Engineer: The target is the division/cell wall cluster transcriptional repressor MraZ from Mycoplasmatota.

Target sequence: MNNIYGQFNRNLDDRNRVILPVKIRDLLGTKFYITIGMNGVIELRSEKEFQKLTESLTYESNFDPLVRKLKRFWLGNSQEIELDSQNRFIIPKTYLDKAAIQKEVLLLGVGDIVEIWNPQVYQQYLDSISEEELLEAANAFASRQNAFK

Starting minibinder: SEELEKLIREFVELFERVLEKEGKSDEESAKDIKESVELFLKAEDLKEKERLFGAVQFMLYFFVTDFELARELAKIMRKIERELEELLQ

Folding the sequences together gives this model.
């Protein structure tokens, strides 16, 4: 599995389209899935990554009513997206509204997914993380790495 | 445990604020989440409690869009998850 990484600044055009960076397109493909999550953060997943979670939820939903609720949330907040011939895709208006995006977008590769943010909201998120929280997370991570040895 | 009970009380307070602010925008989802939270609170088995909490976290991930509430929720939910994992070891 190839990890998606990097930060890319883009603008929506007059039809709410974004040009997908070539590096991201090479990993996501020309057909992929868009979801909206916590903080109004938009997420892009390759078909393969989207299918992994969907298949897991589908299998378990046959035996567990709780998982059936999870599948509804997952599918109800996801859409299939296809790039046009100029490597652009439309972000649904409802997703833009939830993400508070009007023009500027920030695309972040974070491993298996790509996040799309309003750049000002992303900066607020970063500024809201206390130094104590960052240090605590770093220490917890280091402790887990040692436990594997 | 006393620490877990304290964390759960904090979570419930935040969850009630989420319902007040965002519950009417999607009443069906809010109902599903509320029912799952109630099951989580009532569950006595720690393994079942952990499973229910995971489902609550998943649904809230898609439901909450208010930046401040989402940030506060993420912090308390991570602490609850960690405490449950420790109690189950």
């Amino acid at each position: 599995m190839n990890n998606i990484y990097g930060q890319f600044n883009r603008n929506l055009d007059d039809r709410n389209r974004v040009i997908l960076p070539v590096k991201i397109r090479d990993l996501l493909g020309t057909k992929f899935y868009i979801t909206i999550g916590m903080n109004g953060v938009i997420e892009l997943r390759s078909e393969k990554e989207f299918q992994k979670l969907t298949e897991s939820l589908t299998y378990e939903s046959n035996f567990d009513p709780l998982v059936r609720k999870l599948k509804r949330f997952w599918l109800g907040n996801s859409q299939e997206i296809e790039l046009d011939s100029q490597n652009r895709f439309i972000i649904p208006k409802t997703y833009l509204d939830k993400a508070a995006i009007q023009k500027e977008v920030l695309l972040l590769g974070v491993g298996d997914i790509v996040e799309i943010w309003n750049p000002q909201v992303y900066q607020q998120y970063l500024d809201s993380i206390s130094e104590e929280e960052l240090l605590e997370a770093a220490n917890a991570f280091a402790s887990r790495q040692n436990a594997f040895k | 445990s006393e620490e877990l009970e304290k964390l759960i009380r904090e979570f419930v307070e935040l969850f009630e604020r989420v319902l007040e602010k965002e519950g009417k925008s999607d009443e069906e989802s809010a109902k599903d989440i509320k029912e799952s939270v109630e099951l989580f609170l009532k569950a006595e088995d720690l393994k079942e409690k952990e499973r229910l909490f995971g489902a609550v976290q998943f649904m809230l991930y898609f439901f909450v869009t208010d930046f401040e509430l989402a940030r506060e929720l993420a912090k308390i939910m991570r602490k609850i998850e960690r405490e449950l994992e420790e109690l189950l070891q």

Analyst: All structures and changes in binding here are predictions, not measurements.

Engineer: What does Tyr61Lys do in the binder's third helix?

Analyst: It is predicted to be tolerated, with no clear gain, so the baseline stays. Lysine keeps the backbone hydrogen bond to target Met38 and replaces tyrosine's hydrogen bond to Glu43 with a salt bridge. Lost packing and like charge near target Arg45 may offset that attraction.

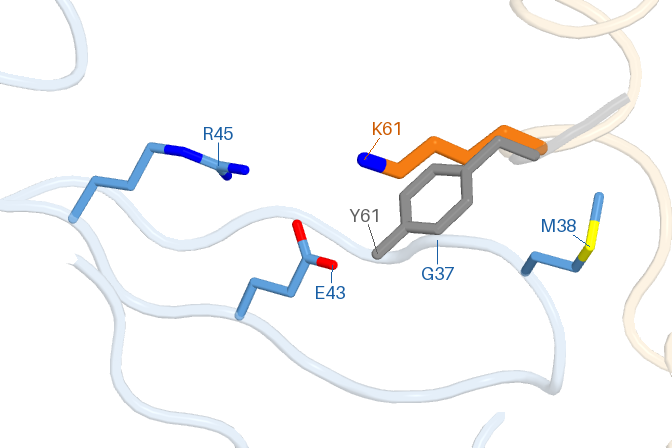
Tyr61Lys beside target Met38, Glu43 and Arg45, with the old side chain gray, the new orange and the target blue. Here and below, any dashes link polar atoms that lie close in one sampled model; a bond that most other predictions lack is treated as absent in the text.

Engineer: How about Ala55Gly, Met59Phe and Arg71Ala?

Analyst: The candidate is expected to be a much weaker binder, and its placement is uncertain. The original residues touch target Leu66, Leu70, Phe73 and Ser128. Glycine could loosen the third helix and phenylalanine could crowd the interface, but their effects can't be separated.

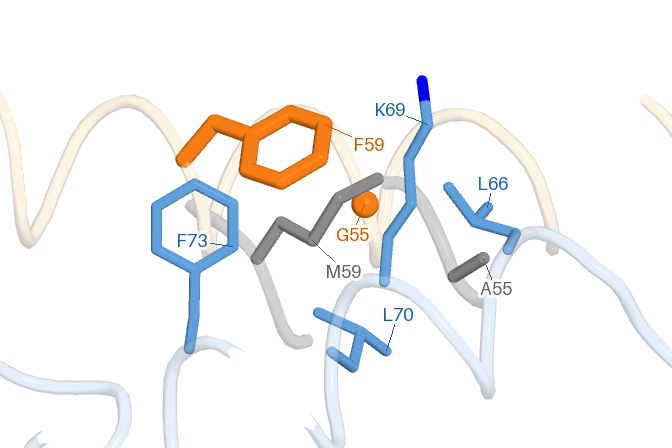
Met59Phe and Ala55Gly near target Leu66, Leu70 and Phe73.

Engineer: And Leu52His, Ala55Pro and Ala70Thr?

Analyst: A large predicted loss, with no reliable bound structure. The baseline's Ala55 fits against target Leu66 and Leu70, and its Ala70 against Met38 and Asn39. Proline disrupts helical hydrogen bonding, making it a plausible culprit.

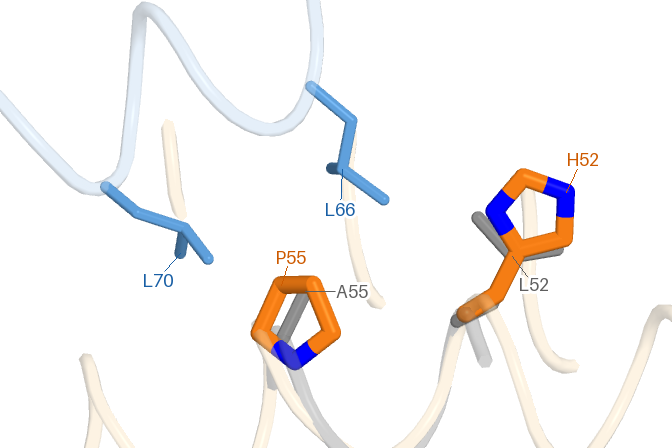
Ala55Pro and Leu52His overlaid on the earlier pose, near target Leu66 and Leu70.

Engineer: What follows from Phe62Met, Val64Gln and Lys75Arg?

Analyst: They are predicted to impair binding, and leave the binder's position unclear. Phe62 lies against target Phe73, Trp74 and Asn77, an aromatic patch that flexible methionine may fill less well. The backbone bond from Val64 to target Asn39 and the salt bridge from Lys75 to target Glu133 could also suffer.

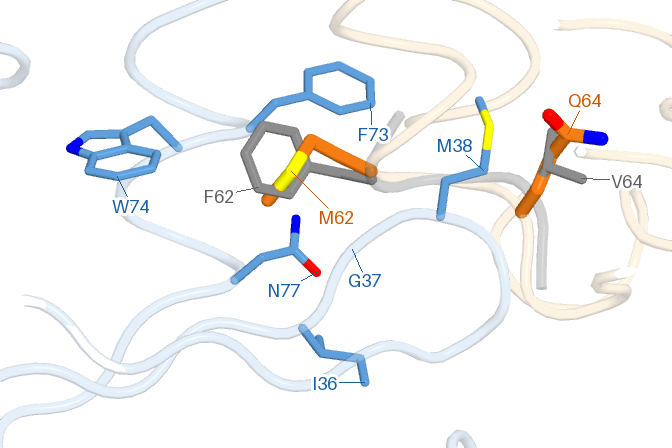
Phe62Met and Val64Gln overlaid on the earlier pose, near target Met38, Phe73 and Trp74.

Engineer: In the fourth helix, what about Phe67Leu, Arg71Gln and Lys75Val?

Analyst: Expect a weaker binder, without a dependable pose. The original residues contact target Asn39, Gln124, Tyr125, Ser128 and Glu133. Removing two positive charges near that glutamate may contribute.

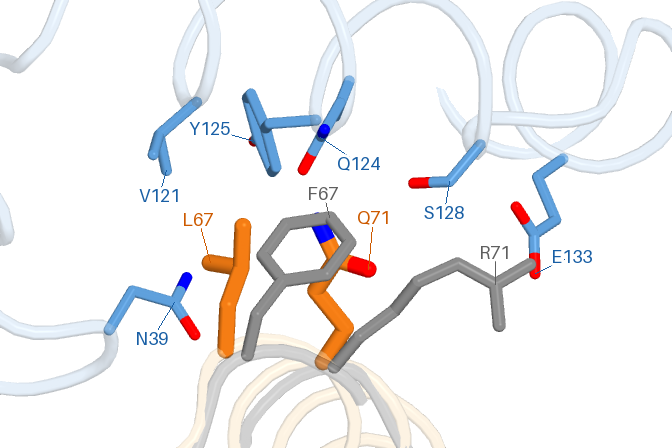
Phe67Leu and Arg71Gln overlaid on the earlier pose, near target Tyr125, Ser128 and Glu133.

Engineer: How do Arg51Gln, Phe62Trp and Lys75Ser fare?

Analyst: They are predicted to be very damaging. Neutral side chains can't keep the salt bridges to target Asp64 and Glu133, and tryptophan may be too large for Phe62's site. That is inference, since no convincing complex emerges.

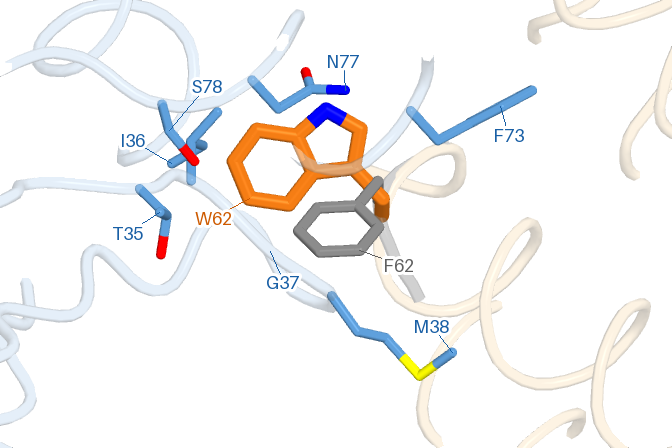
Phe62Trp overlaid on the earlier pose, near target Phe73 and Asn77.

Engineer: Take Ser29Leu, Leu60Phe and Tyr61Leu.

Analyst: The predicted loss is large, and the arrangement unresolved. Leucine can't offer target Glu43 the polar partner that tyrosine or lysine does. Added bulk at binder positions 29 and 60, beside target Phe73 and Met38 respectively, might also interfere.

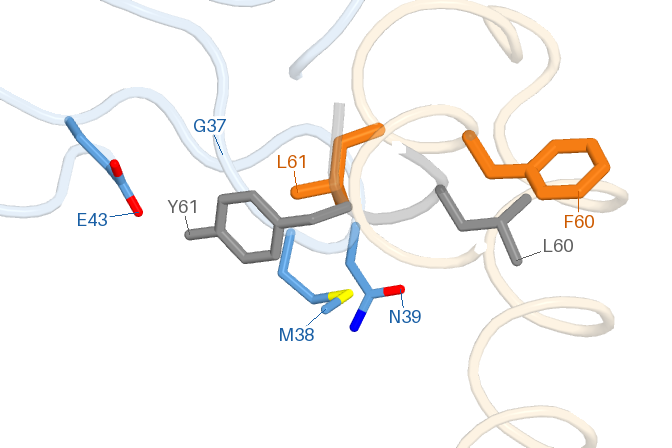
Tyr61Leu and Leu60Phe near target Met38 and Glu43.

Engineer: What happens with Leu52Phe, Ala55Ile and Phe58Tyr?

Analyst: A far weaker binder is expected, with no trustworthy placement. Isoleucine may overfill alanine's space against target Leu66 and Leu70. Tyrosine adds a hydroxyl where Phe58 meets the nonpolar target residues Leu53, Leu70 and Trp74. No individual cause is established.

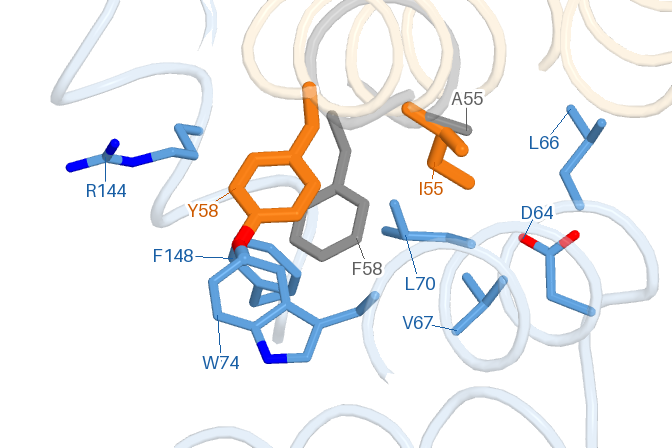
Phe58Tyr and Ala55Ile near target Leu66, Leu70 and Trp74.

Engineer: And Glu50Arg, Thr65Tyr and Ala74Ile?

Analyst: These are predicted to improve binding and become the baseline. In the binder's loop, Tyr65 keeps threonine's contact with target Lys98, adds a hydrogen bond to it and reaches Gly37. In the fourth helix, Ile74 reaches target Met38, which alanine doesn't. Both plausibly help by covering more surface, while position 50 makes no lasting contact either way.

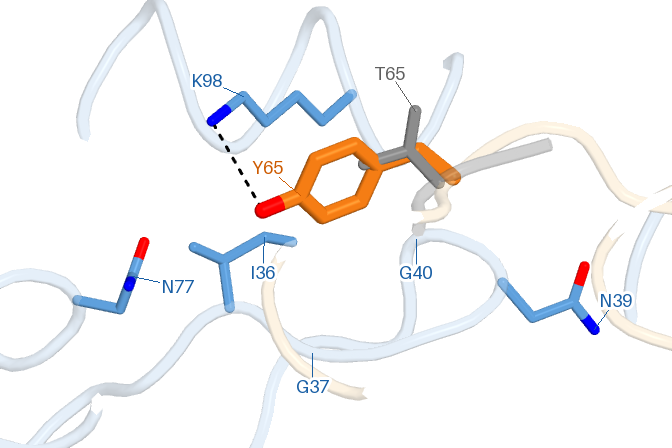
Thr65Tyr near target Gly37 and Lys98.

Engineer: What do Ser36Ile and Phe67Gln do to that baseline?

Analyst: They bring a predicted gain and are carried forward. In the second helix, isoleucine nestles against target Leu66 and Lys69, which serine only grazes. Gln67 retains contact with target Asn39 and Tyr125, though not Gln124. Some packing is lost elsewhere, but new hydrogen bonds from Ser29 to target Asn77 and from Tyr65's backbone to target Gly40 may compensate.

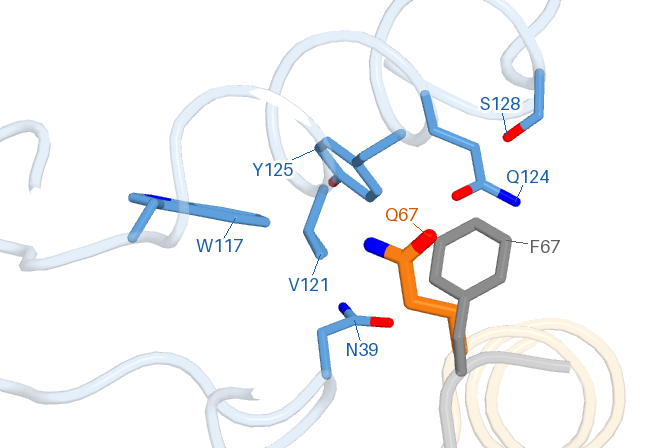
Phe67Gln near target Asn39, Gln124 and Tyr125.

Engineer: What about Phe58Ala alone?

Analyst: It is predicted to impair binding severely, leaving no credible pose. The ring in the baseline sits among target Leu57, Trp74 and Phe148. A methyl group can't fill that hydrophobic space, which suggests Phe58 is an anchor.

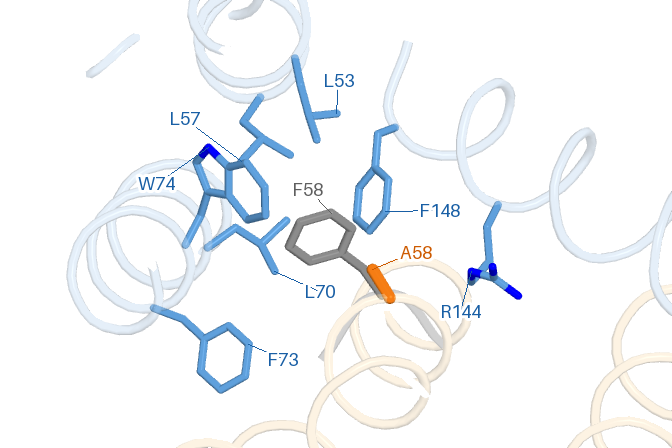
Phe58Ala overlaid on the earlier pose, near target Leu57, Trp74 and Phe148.

Engineer: How about Asp26Tyr, Glu35Asp and Glu81Asn?

Analyst: A predicted loss. Tyr26 gains a hydrogen bond to target Lys98, and Asp35 preserves the salt bridge to Lys69. However, Asn81 loses glutamate's hydrogen bond to target Ser143, and the recently gained bonds to Asn77 and Gly40 disappear, perhaps outweighing the new contact.

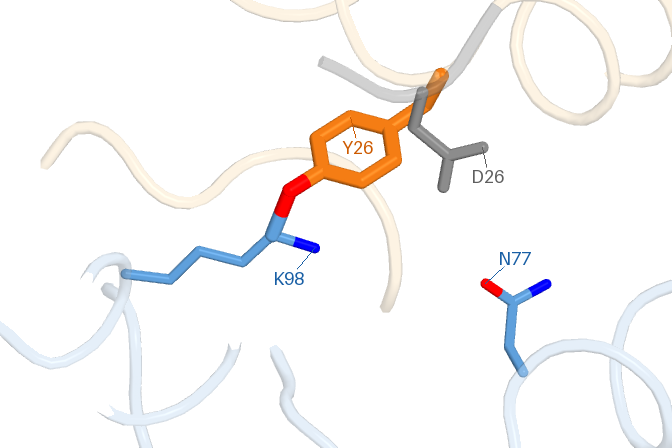
Asp26Tyr near target Asn77 and Lys98.

Engineer: And Leu73Met, in the fourth helix?

Analyst: It is predicted to be advantageous and joins the baseline. Leucine only brushes target Met38, and methionine makes no steady target contact. Binder Val64 now rests against Met38, so the benefit may be indirect, but the contacts don't fully explain it.

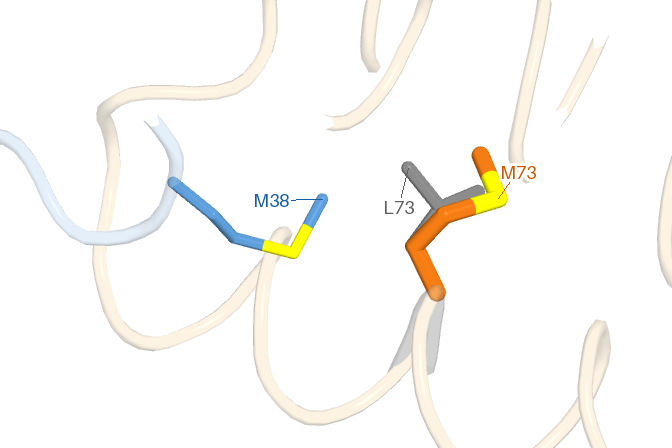
Leu73Met near target Met38.

Engineer: What comes of Leu39Gln with Leu52Phe?

Analyst: The candidate is expected to bind far more weakly. Position 52 touches target Leu66 with either side chain, and position 39 has no stable target contact. Despite a new salt bridge to target Arg72, contacts with Asn77, Leu57 and Thr35 vanish. Polar glutamine might disturb the binder's own packing.

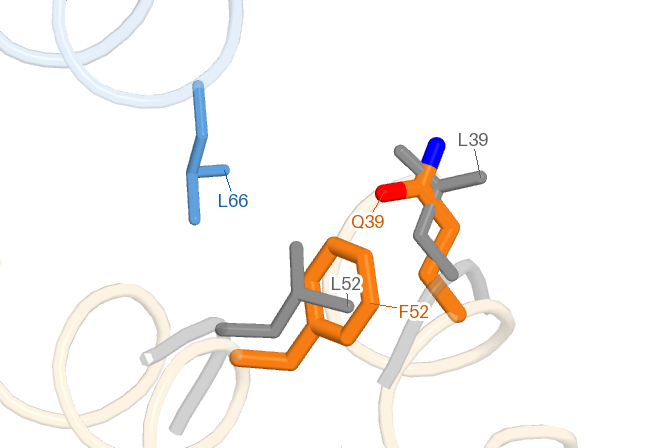
Leu52Phe and Leu39Gln with target Leu66.

Engineer: Consider Asp32Glu and Tyr61Arg.

Analyst: The pair is predicted to be damaging. Glu32 keeps its charge but loses aspartate's salt bridge to target Lys69. Arg61 keeps the backbone bond to target Met38 and lies near positive Arg45, as lysine does, but lacks lysine's compensating bridge to Glu43. Packing against target Phe73 also thins.

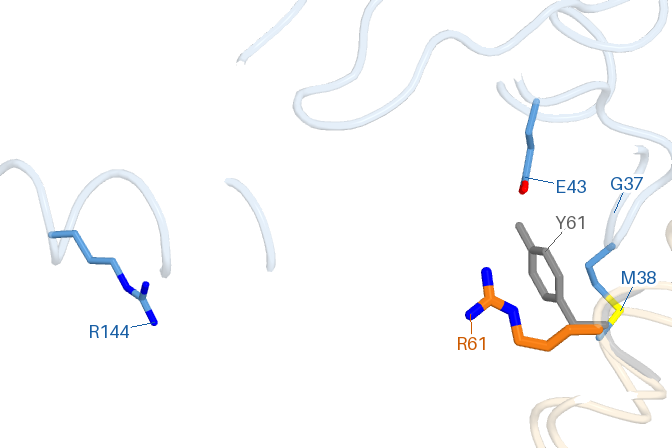
Tyr61Arg near target Gly37, Met38 and Glu43.

Engineer: And Asp32Asn, Ile33Leu and Phe62Met?

Analyst: A large predicted loss, with the bound geometry in doubt. Asparagine removes the charge that pairs with target Lys69, while Ile33 and Phe62 both contact target Phe73 in the baseline. Phe62Met again accompanies a loss, though never on its own.

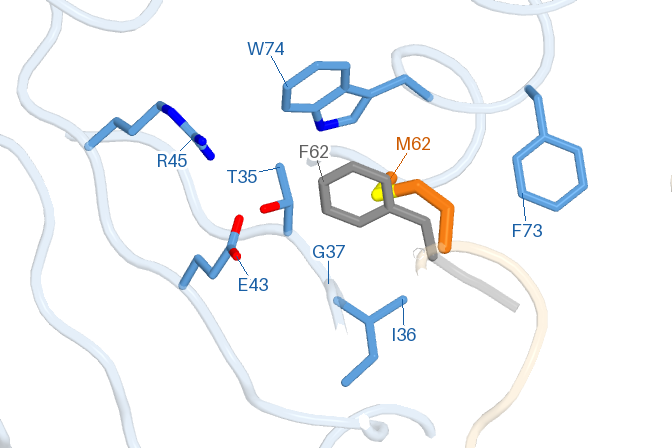
Phe62Met near target Thr35, Phe73 and Trp74.

Engineer: What about Glu22Gln, Ile36Thr and Leu52Phe?

Analyst: This candidate is expected to be a stronger binder and becomes the baseline. Thr36 only skims target Leu66 and Lys69, Phe52 still meets Leu66, and position 22 stays off the interface. Although Tyr65 loses some packing, the third helix gains contacts with target Arg144, Lys69 and Phe141, possibly by settling differently. Phe52 evidently can be accommodated, which casts more suspicion on the earlier Leu39Gln.

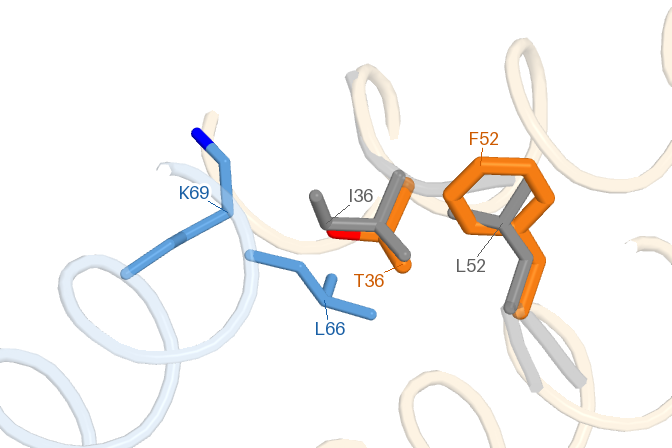
Ile36Thr and Leu52Phe near target Leu66 and Lys69.

Engineer: How do Met59Val, Tyr61His and Arg82Asn compare?

Analyst: They are predicted to impair binding greatly. Shorter Val59 keeps target Phe73 but loses Lys69 and Leu70. His61 retains the hydrogen bonds to target Met38 and Glu43, yet gives up packing on Gly37, Glu43, Phe141 and Arg144. Position 82 has no steady contact. Salt bridges to target Lys69 and Glu133 also go, so the preserved hydrogen bonds seem insufficient.

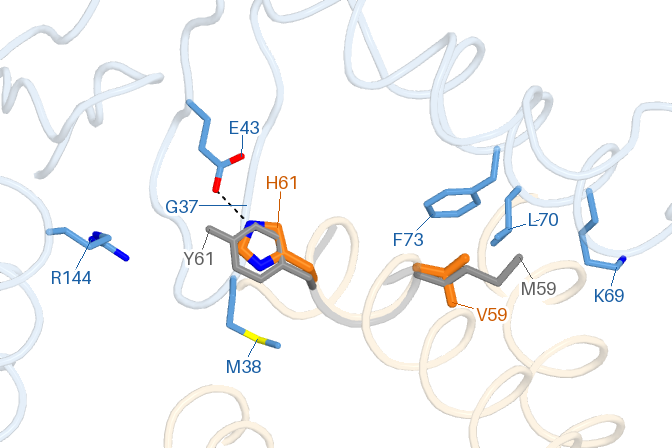
Tyr61His and Met59Val near target Glu43, Leu70, Phe73 and Arg144.

Engineer: Which design comes out best overall?

Analyst: The current baseline, which has a confidently modelled interface and is expected to bind far more strongly than the start. Relative to the start, it carries Glu22Gln, Ser36Thr, Glu50Arg, Leu52Phe, Thr65Tyr, Phe67Gln, Leu73Met and Ala74Ile.

Final sequence: SEELEKLIREFVELFERVLEKQGKSDEESAKDIKETVELFLKAEDLKEKRRFFGAVQFMLYFFVYDQELAREMIKIMRKIERELEELLQ

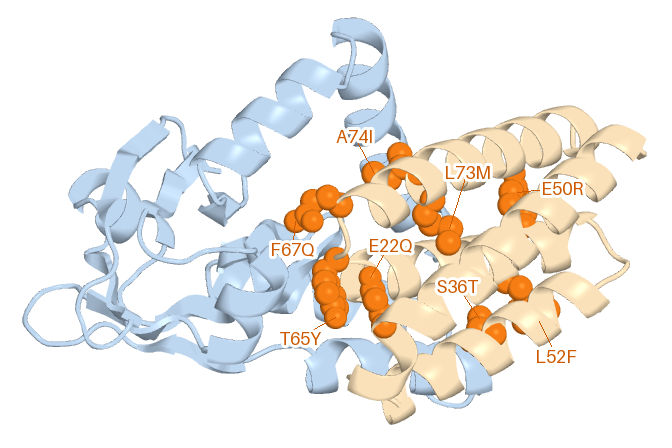
The final complex, with the target pale blue, the binder pale orange and side chains that differ from the start as orange spheres.

Engineer: What does this target want from a binder?

Analyst: The predictions favor a hydrophobic third helix facing target Leu66, Leu70, Phe73 and Trp74: small Ala55, aromatic Phe58 and Phe62, and long Met59. Binder position 61 suits a side chain that engages target Glu43, such as tyrosine, which also packs broadly. Backbone bonds from binder positions 61, 64 and 65 hold target Met38, Asn39 and Gly40, with Tyr65 reaching Lys98 and Ile74 covering Met38.

Around this core, they favor complementary charges: binder Asp32 and Glu35 for target Lys69, binder Arg51 for target Asp64, and binder Arg71 for target Glu133.

They disfavor shrinking Phe58, the clearest single result. On evidence from combined substitutions, they also argue against replacing Ala55, Met59 or Phe62, disrupting those salt bridges, or making the binder's Leu39 polar.